# Designing an antibody Fv against Darcynin 1

An arginine in a surface loop of Darcynin 1, a protein from Actinomycetes, is the landmark of this site: both chains of the starting antibody Fv meet around it. Every structure described here, and every gain or loss, is a computational estimate rather than a measurement.

Target sequence, possibly one domain of the protein: MINEAAATETRFVVFVHLTALPSWLRLPHERRAAVRADELLTAFAAHPRIHTQWIDVESYSAASSDILIAHVTDLADWNLLFEKLRDTSFFSEPYFRVDQILVGIEDGYRAAETGAGAA

Starting design: VH: EVQLVESGGGLVQPGGSLRLSCAASGFTIIDYHMNWVRQAPGKGLEWVSYINANYDFSYYADSVKGRFTISRDNAKNSLYLQMNSLRAEDTAVYYCARLVFNPLDGTYDDREYYWGQGTLVTVSS VL: DIVMTQSPLSLPVTPGEPASISCRSSQSLLLSNGKNVVDWYLQKPGQSPQLLIYLASNRASGVPDRFSGSGSGTDFTLKISRVEAEDVGVYYCMQDLIGVTFGQGTRLEIK

Structure prediction before any mutation:
């Protein structure tokens, strides 16, 4: 039997690949912490239905310094969150450049195989 | 059996500090967003703060930002609220809660939501 | 912030009669998938809140079928088809689409 308790909504995972810019790297650490708390976390808090993770990948990637991962059940909700992020100094100064955005459907392969049993 | 038990409430003067605790049993607290919600005497419910599942990202209502700090101790399976610069309007019963929507996996499990019994904080001269 | 406004704030009812509680949001709570992000809670005297309805119209497990929720966008209603003595308490609507906001509460009392 397919996981009936977990099958109520399509789940998306958004990956935002980011590069920290010199303007960010020149900030003292206490200033970076303040910008993060006052702007980034405030935006995330406005969207309690989106689970976010901020991952430092600089030591393991030549292409990007950071990845923002978001678990989303409604892409319109994600669009509203991302619009808030665009208005923060993270992207308006800017402190970061968006390198790539990937949007995946979590378990999309499994959902296609199990659609007949999900009812 | 799942339980959330708040403690640490009491009487404190304006400008003072207090630390609330919430001991969880029956589930692993790091796997869920955990919330503080308060209720002033004779008033309605007001969300205060939550801490992100698996990460120490913390979110606060504007009314408490800069004064309150939410945290957890995974080894003790406990949630905390450090309250500084307390004001009379912070007087309330404080509940810790795991709400019904799980944003990590996008599910509503209407049998897996939990509220504690609350702990009273009184801020007065 | 999304403001949730409940009406009425006090609701005296005769046992066996229907009751209806309105909740209006300052912004639409309708998702692109057709679901509305509104949950209803009941706080009985001396107790912590308990979930009645989630996503505007889904009755939570163990909640009697005399409770129902409806509405879309900005206007939502909780109905009790036949009020019983055990239904006494304060009813809250809640949204968690943008921030987390509760209505002011509706106190249901037996006449």
């Amino acid at each position: 039997m397919i996981n009936e308790a977990a099958a109520t909504e399509t789940r998306f995972v958004v990956f935002v690949h980011l590069t920290a810019l010199p303007s960010w790297l020149r900030l003292p650490h206490e200033r970076r912490a303040a910008v993060r708390a006052d702007e980034l976390l405030t935006a995330f808090a406005a969207h309690p239905r989106i689970h976010t993770q901020w991952i430092d990948v600089e030591s393991y990637s030549a292409a990007s310094s950071d990845i923002l991962i978001a678990h989303v059940t409604d892409l319109a909700d994600w669009n509203l969150l991302f619009e808030k992020l665009r208005d923060t100094s993270f992207f308006s100064e800017p402190y970061f450049r968006v390198d790539q955005i990937l949007v995946g459907i979590e378990d999309g392969y499994r959902a296609a195989e199990t659609g007949a049993g999900a009812a | 059996e799942v339980q959330l038990v708040e403690s640490g409430g009491g009487l404190v003067q304006p400008g003072g500090s207090l630390r609330l605790s919430c001991a969880a049993s029956g589930f692993t607290i790091i796997d869920y967003h955990m919330n503080w919600v308060r209720q002033a005497p004779g008033k309605g419910l007001e969300w205060v703060s939550y801490i992100n599942a698996n990460y120490d990202f913390s979110y606060y209502a504007d009314s408490v930002k800069g004064r309150f700090t939410i945290s957890r101790d995974n080894a003790k399976n406990s949630l905390y609220l450090q309250m500084n610069s307390l004001r009379a309007e912070d007087t309330a019963v404080y509940y810790c809660a795991r709400l019904v929507f799980n944003p990590l996996d996008g599910t509503y499990d209407d049998r897996e939501y939990y509220w504690g019994q609350g702990t009273l904080v009184t801020v007065s001269s | 912030d999304i403001v949730m406004t409940q009406s009425p704030l006090s609701l005296p009812v005769t046992p066996g009669e229907p009751a209806s509680i309105s909740c209006r949001s300052s912004q639409s709570l309708l998702l692109s998938n057709g679901k509305n992000v509104v949950d209803w809670y009941l706080q009985k005297p001396g107790q912590s809140p308990q979930l009645l309805i989630y996503l505007a119209s889904n009755r939570a497990s163990g909640v009697p079928d005399r409770f129902s929720g409806s509405g879309s966008g900005t206007d939502f209603t909780l109905k009790i088809s036949r009020v019983e003595a055990e239904d006494v308490g304060v009813y809250y609507c809640m949204q968690d689409l943008i921030g987390v906001t509760f209505g002011q509460g509706t106190r249901l009392e037996i006449k």

Numbering runs sequentially along each chain. Binder residues are labelled heavy or light, and all others belong to the target.

At the start, that arginine, Arg49, forms a salt bridge with light Asp96 and lies against heavy Phe101, Pro103 and Tyr108. CDR-H2 covers the target's helical Leu41, Phe44 and Ala45 and the strand around His51, while CDR-L1 reaches Glu9 and Asp74. Each mutant is made from the incumbent, the best design so far, and compared with it.

## 1. Heavy F57K and light D96N

The mutant with heavy F57K and light D96N ranks far worse than the starting design. Heavy Phe57 rests on target Leu41 and Phe44, a hydrophobic patch that probably suits lysine poorly. Asparagine at light 96 keeps aspartate's shape but lacks the charge that pairs with Arg49. No reliable pose emerges, and either mutation could be responsible.

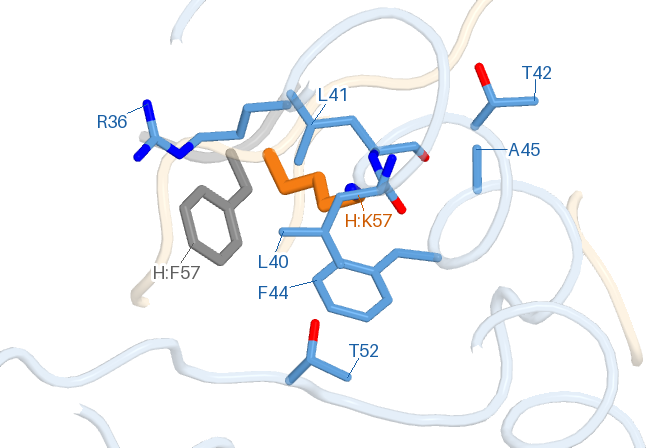
Heavy F57K is overlaid on the incumbent's pose near Leu41 and Phe44, with the old side chain gray, the new one orange and target residues blue. In every panel, a dashed line is a polar contact in that particular model; only those that persist from model to model count as bonds in the text.

## 2. Heavy H33N and F101D

Heavy H33N and F101D give a far poorer predicted binder. In the incumbent, heavy His33 of CDR-H1 touches target His51, and heavy Phe101 of CDR-H3 lies against Arg49. Both rings become small polar groups. An aspartate could in principle pair with the arginine, but the lost packing may matter more; the mutant's placement is too uncertain to tell.

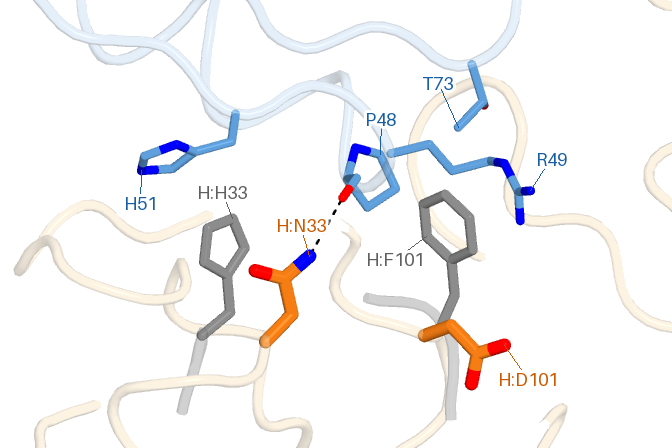
Heavy H33N and F101D are shown with target Pro48, Arg49, His51 and Thr73.

## 3. Light L97N

On its own, light L97N ranks far worse. Light Leu97, in CDR-L3, only grazes target Ala46 through Arg49 and Asp77, and the mutant has no dependable pose, so direct contacts do not explain so large a drop. Hydrophobic bulk here may support the loop or shield the interface from water.

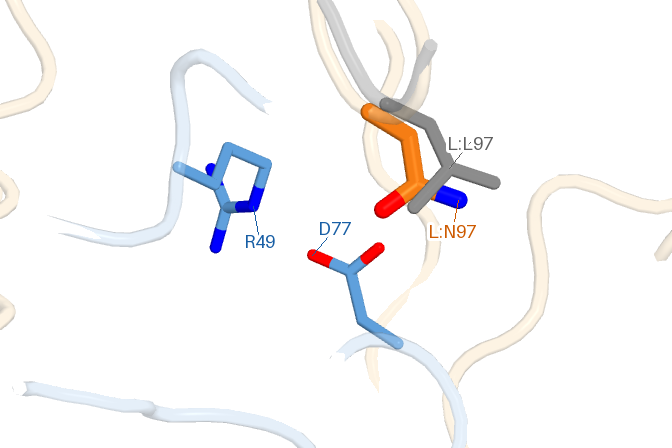
Light L97N appears beside target Arg49 and Asp77.

## 4. Heavy F57I and light I98Y

Combining heavy F57I with light I98Y makes a much poorer predicted binder. The heavy mutation puts a β-branched side chain where a flat ring meets target Leu41 and Phe44. The light mutation puts a large ring where isoleucine meets His47. Either shape may fit badly, but the complex cannot be modelled with confidence.

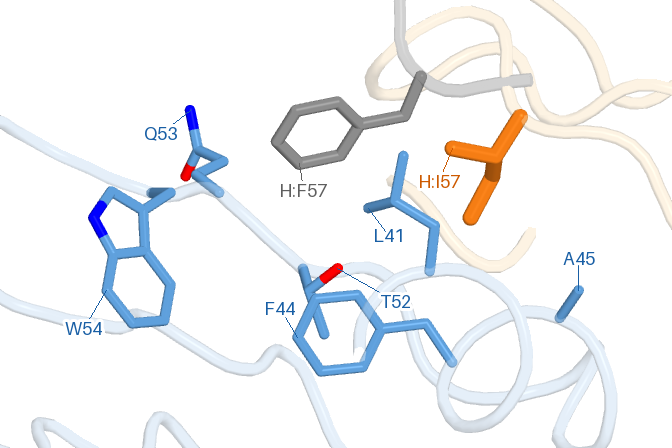
Heavy F57I is drawn near target Leu41, Phe44 and Ala45.

## 5. Heavy S58D and light D96S

With heavy S58D and light D96S, the design ranks far worse. Heavy Ser58 of CDR-H2 just brushes target Leu41, which offers an aspartate no charged partner. Serine at light 96 cannot keep the salt bridge to Arg49. That loss, shared with mutant 1, is a plausible cause, though no trustworthy pose supports it.

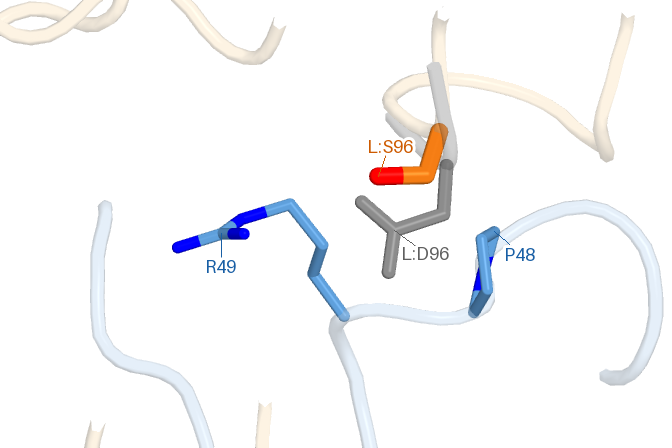
Light D96S is shown next to target Pro48 and Arg49.

## 6. Heavy Y55W and light I98V

Heavy Y55W plus light I98V ranks worse. Heavy Tyr55 hydrogen-bonds to target Gln53 and leans on both Gln53 and Ile55; tryptophan is larger and has no hydroxyl. Valine at light 98 offers His47 one carbon fewer. The new contacts are uncertain, but either conservative change could loosen the fit.

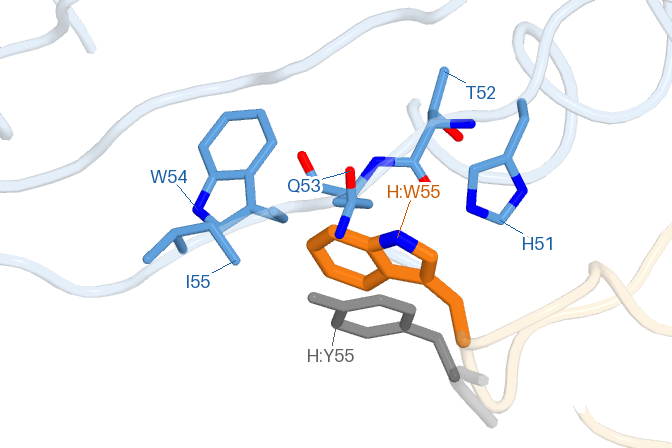
Heavy Y55W is laid onto the incumbent's pose along target His51 through Ile55.

## 7. Heavy A53Q and light L97G

The mutant carrying heavy A53Q and light L97G is a far poorer predicted binder. Heavy Ala53 makes only glancing contact with target His51, and glutamine needs more room. Glycine removes the light 97 side chain and makes CDR-L3 more flexible. No clear pose results, but the outcome agrees with mutant 3 in suggesting a need for nonpolar bulk at light 97.

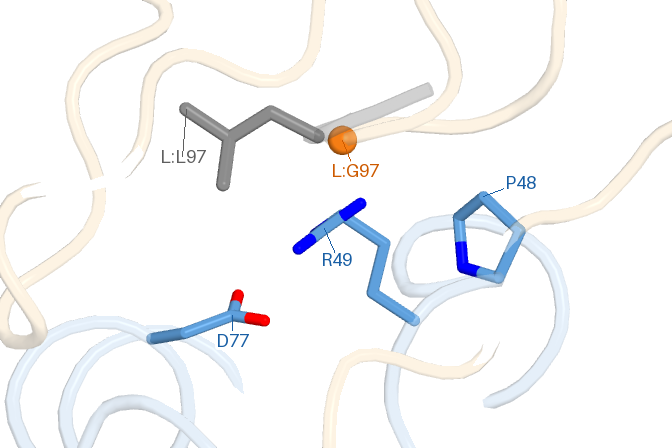
Light L97G is superimposed on the incumbent's pose by target Pro48, Arg49 and Asp77.

## 8. Heavy Y50F and light G99W

Together, heavy Y50F and light G99W rank far worse. Phenylalanine keeps the ring that heavy Tyr50 sets against target Pro48, losing only the hydroxyl. Light Gly99 comes close enough to Ala46 for a hydrogen bond between their backbones, an approach tryptophan might obstruct. Without a credible pose, neither effect is established.

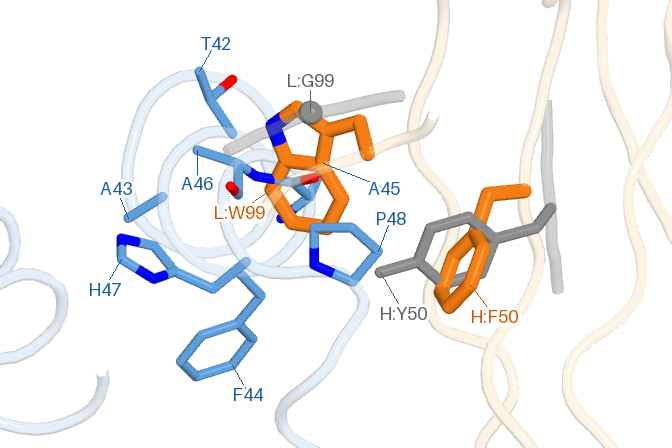
Light G99W and heavy Y50F are overlaid on the incumbent's pose beside target Thr42 through Pro48.

## 9. Heavy G106F and light D96L

Heavy G106F with light D96L yields a much poorer predicted binder. Heavy Gly106 of CDR-H3 skims target Thr8, Glu9, Arg11 and Thr73, and where the added ring would settle is unresolved. Leucine at light 96 leaves Arg49 without its counter-charge. This third replacement of the aspartate strengthens the case for the salt bridge, although each comes with another mutation.

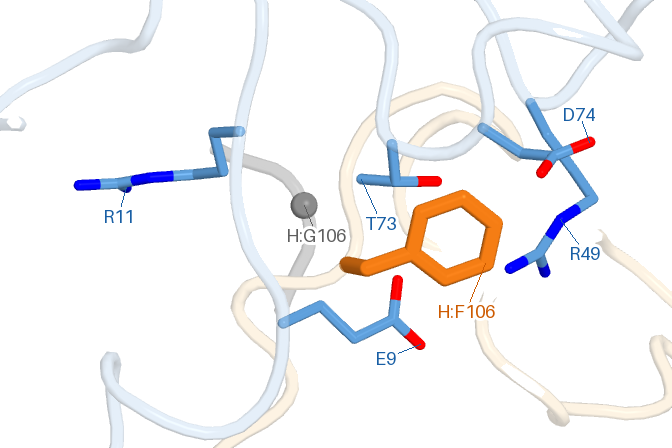
Heavy G106F is placed on the incumbent's pose among target Glu9, Arg11, Arg49, Thr73 and Asp74.

## 10. Heavy Y50H and L104F

Heavy Y50H and L104F rank far worse, leaving the starting design as the incumbent. Histidine at heavy 50 offers target Pro48 a smaller, more polar ring, while phenylalanine is bulkier than the heavy Leu104 that touches His51. Poorer packing or crowding is possible, but the mutant's binding mode is undefined.

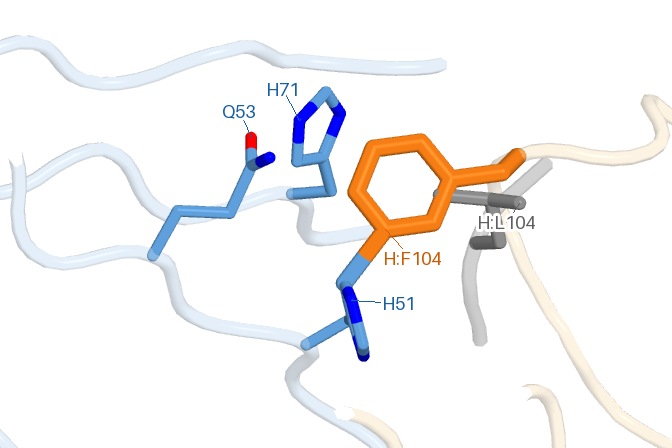
Heavy L104F is shown with target His51, Gln53 and His71.

## 11. Heavy N52M

The single mutation heavy N52M ranks better, and this mutant becomes the incumbent. Heavy Asn52, in CDR-H2, hydrogen-bonds to target His51 and the Thr52 backbone. Methionine gives up those bonds and settles against Leu41, Phe44 and Ala45, a nonpolar surface suited to its flexible chain.

The pose shifts as well. Heavy His33 gains a hydrogen bond to the backbone of target Pro48, and heavy Tyr50 gains one to that of Ala45, while heavy Phe57 leaves Phe44. The benefit may therefore come from both hydrophobic packing and the reseated Fv.

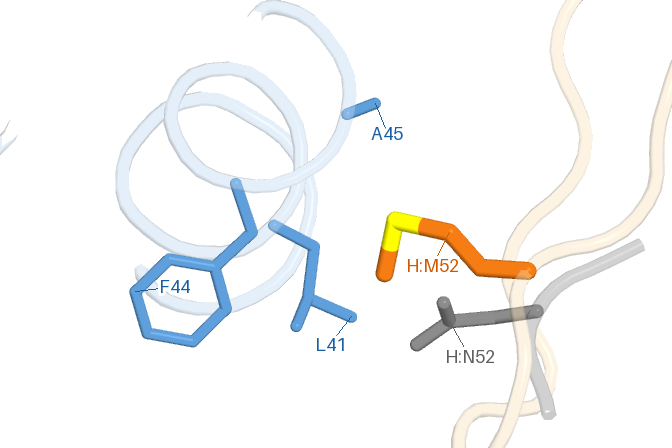
Heavy N52M is shown by target Leu41, Phe44 and Ala45, with the earlier binder laid onto the mutant's pose.

## 12. Heavy A53G

Heavy A53G is a poorer predicted binder and is not kept. Alanine's faint contact with target His51 disappears. Heavy Met52 loses Leu41 and heavy Phe101 loses Thr73, although heavy Asn54 picks up His51 and heavy Tyr108 gains a hydrogen bond to Arg49. These mixed changes give no clear explanation; glycine may leave CDR-H2 too mobile.

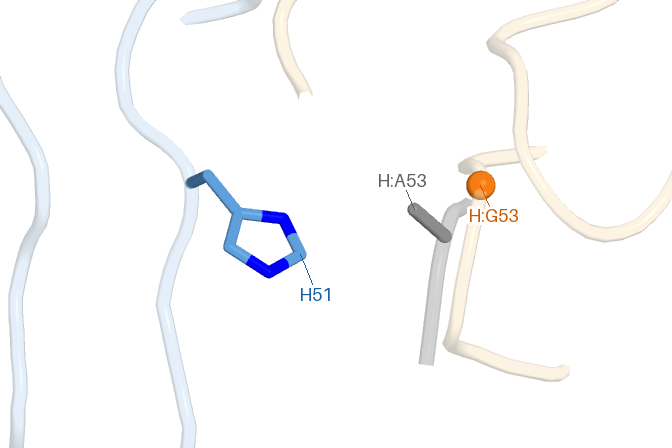
Heavy A53G appears next to target His51.

## 13. Heavy F57L and G106Y

Heavy F57L and G106Y produce a better predicted binder, and both carry forward. Where heavy Gly106 merely brushes target Arg11, tyrosine lies against Arg11, Arg49 and Thr73 and hydrogen-bonds to the Arg49 backbone. A ring with a polar tip is a natural partner for arginine-rich surfaces.

Heavy Leu57 retains Leu41 but not phenylalanine's contacts with Ala37, Thr42 and Ala45. The Fv shifts again, taking heavy Met52 off Leu41 and Phe44 and onto Pro48. The tyrosine's contacts suggest a source for the gain, but neither mutation is tested alone.

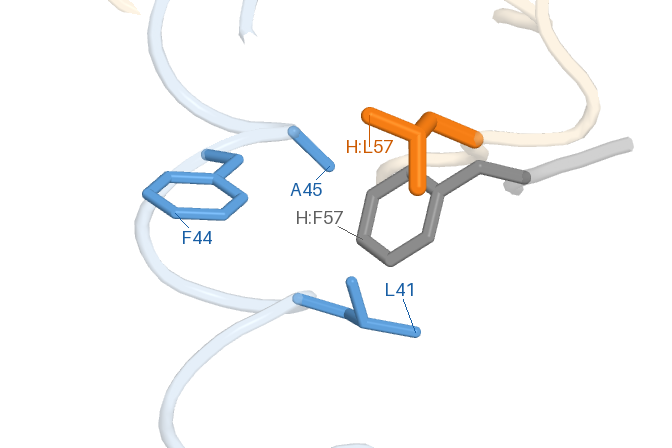
Heavy F57L is drawn with target Leu41, Phe44 and Ala45, the earlier binder superimposed on the mutant's pose.

## 14. Heavy L57F and light S32A

The reversion heavy L57F, paired with light S32A, ranks far worse. In CDR-L1, light Ala32 keeps its backbone hydrogen bond to target Asp74 but lacks the one made by serine's hydroxyl. Heavy Phe57 regains its broad contact with the helix, yet the pose moves: heavy Met52 leaves Pro48, and heavy Tyr106 loses its bond to the Arg49 backbone. The missing hydroxyl, displacement by the larger ring, or both could account for the drop.

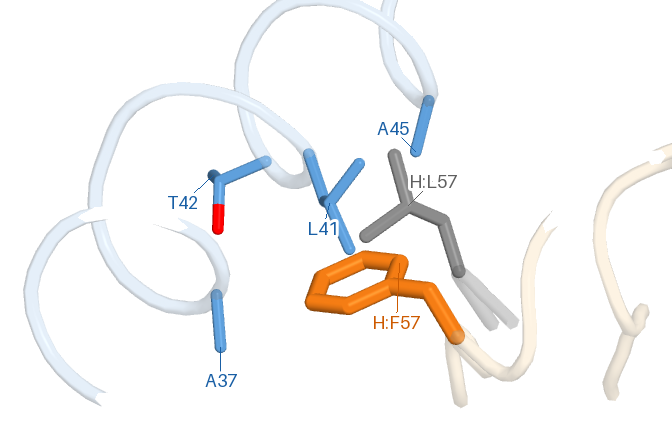
Heavy L57F is shown near target Ala37, Leu41, Thr42 and Ala45, with the earlier binder fitted onto the mutant's pose.

## 15. Heavy L104I and light L97F

With heavy L104I and light L97F, the mutant ranks better and takes over as incumbent. Light Phe97 turns leucine's marginal contacts into packing against target Asp77 and Leu80 on a second helix. Heavy Ile104 only grazes Arg11, losing the hydrogen bond from leucine's backbone, while heavy Leu57 gains Ala45. A benefit from hydrophobic bulk at light 97 would fit mutants 3 and 7, though the heavy mutation may contribute.

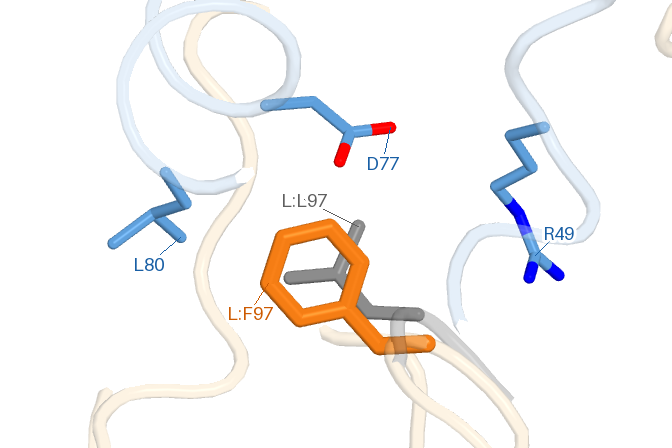
Light L97F is shown among target Arg49, Asp77 and Leu80.

## 16. Light L31R and I98F

Light L31R and I98F make the design a far poorer predicted binder. Light Arg31 touches target Asp74 as leucine does, without forming a salt bridge. Light Phe98 keeps His47 but trades Ala46 for Leu80, and heavy Tyr106 slips off Arg11. An unpaired charge and a bulkier CDR-L3 may both disturb the fit.

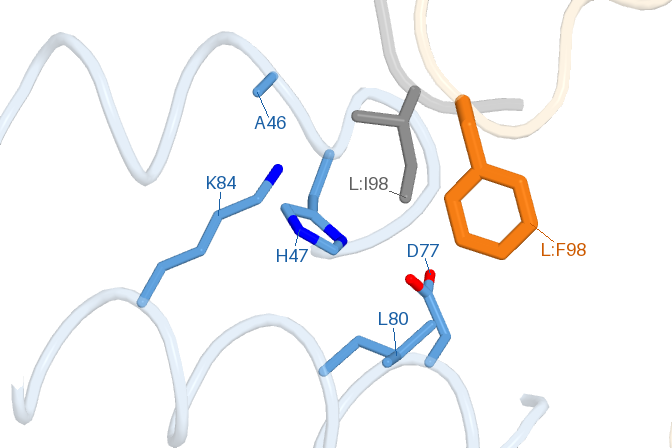
Light I98F is drawn with target Ala46, His47, Asp77, Leu80 and Lys84.

## 17. Light I98F

Alone, light I98F ranks worse, so the incumbent stands. Phenylalanine retains isoleucine's contacts with target Ala46 and His47 and adds Lys84, but heavy Leu57 loses Ala45. The ring may disturb how the Fv sits on the helix. The drop is smaller than in mutant 16, suggesting that light L31R carries its own cost there.

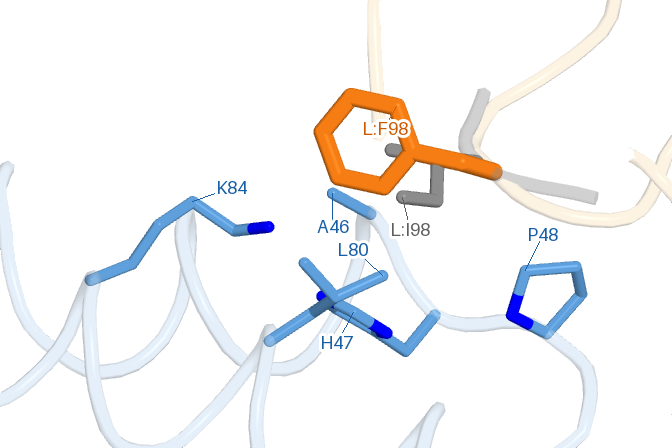
Light I98F appears with target Ala46, His47, Pro48, Leu80 and Lys84.

## The resulting design

Mutant 15 is the best overall, carrying heavy N52M, F57L, L104I and G106Y with light L97F. It ranks far better than the start, and its interface is predicted with moderate confidence.

Final sequence: VH: EVQLVESGGGLVQPGGSLRLSCAASGFTIIDYHMNWVRQAPGKGLEWVSYIMANYDLSYYADSVKGRFTISRDNAKNSLYLQMNSLRAEDTAVYYCARLVFNPIDYTYDDREYYWGQGTLVTVSS VL: DIVMTQSPLSLPVTPGEPASISCRSSQSLLLSNGKNVVDWYLQKPGQSPQLLIYLASNRASGVPDRFSGSGSGTDFTLKISRVEAEDVGVYYCMQDFIGVTFGQGTRLEIK

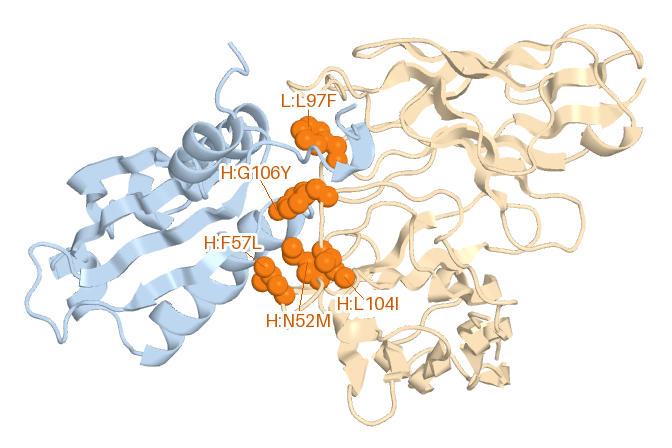
The whole complex shows the target in pale blue and the binder in pale orange, with side chains that differ from the start as orange spheres.

## What this target wants from a binder

The predictions favor enclosing target Arg49 with an acid and aromatic rings: light Asp96 for the salt bridge, and heavy Phe101, Tyr106 and Tyr108 for packing and hydrogen bonds.

Along target Leu41 through Pro48, they favor flexible nonpolar side chains, heavy Met52 and Leu57, beside heavy Tyr50 and Tyr59. Heavy His33, heavy Tyr50 and light Gly99 hydrogen-bond to the backbone of this stretch. Light Phe97 supplies hydrophobic bulk against Asp77 and Leu80, and light Ser32 offers Asp74 a hydroxyl. Of the retained mutations, only heavy N52M is tested alone.

Single mutants argue against asparagine at light 97, glycine at heavy 53 and phenylalanine at light 98, where no replacement tried improves on isoleucine. Paired mutants warn, less directly, against neutralizing light Asp96, enlarging light Gly99, or placing a positive charge at heavy 57 or light 31.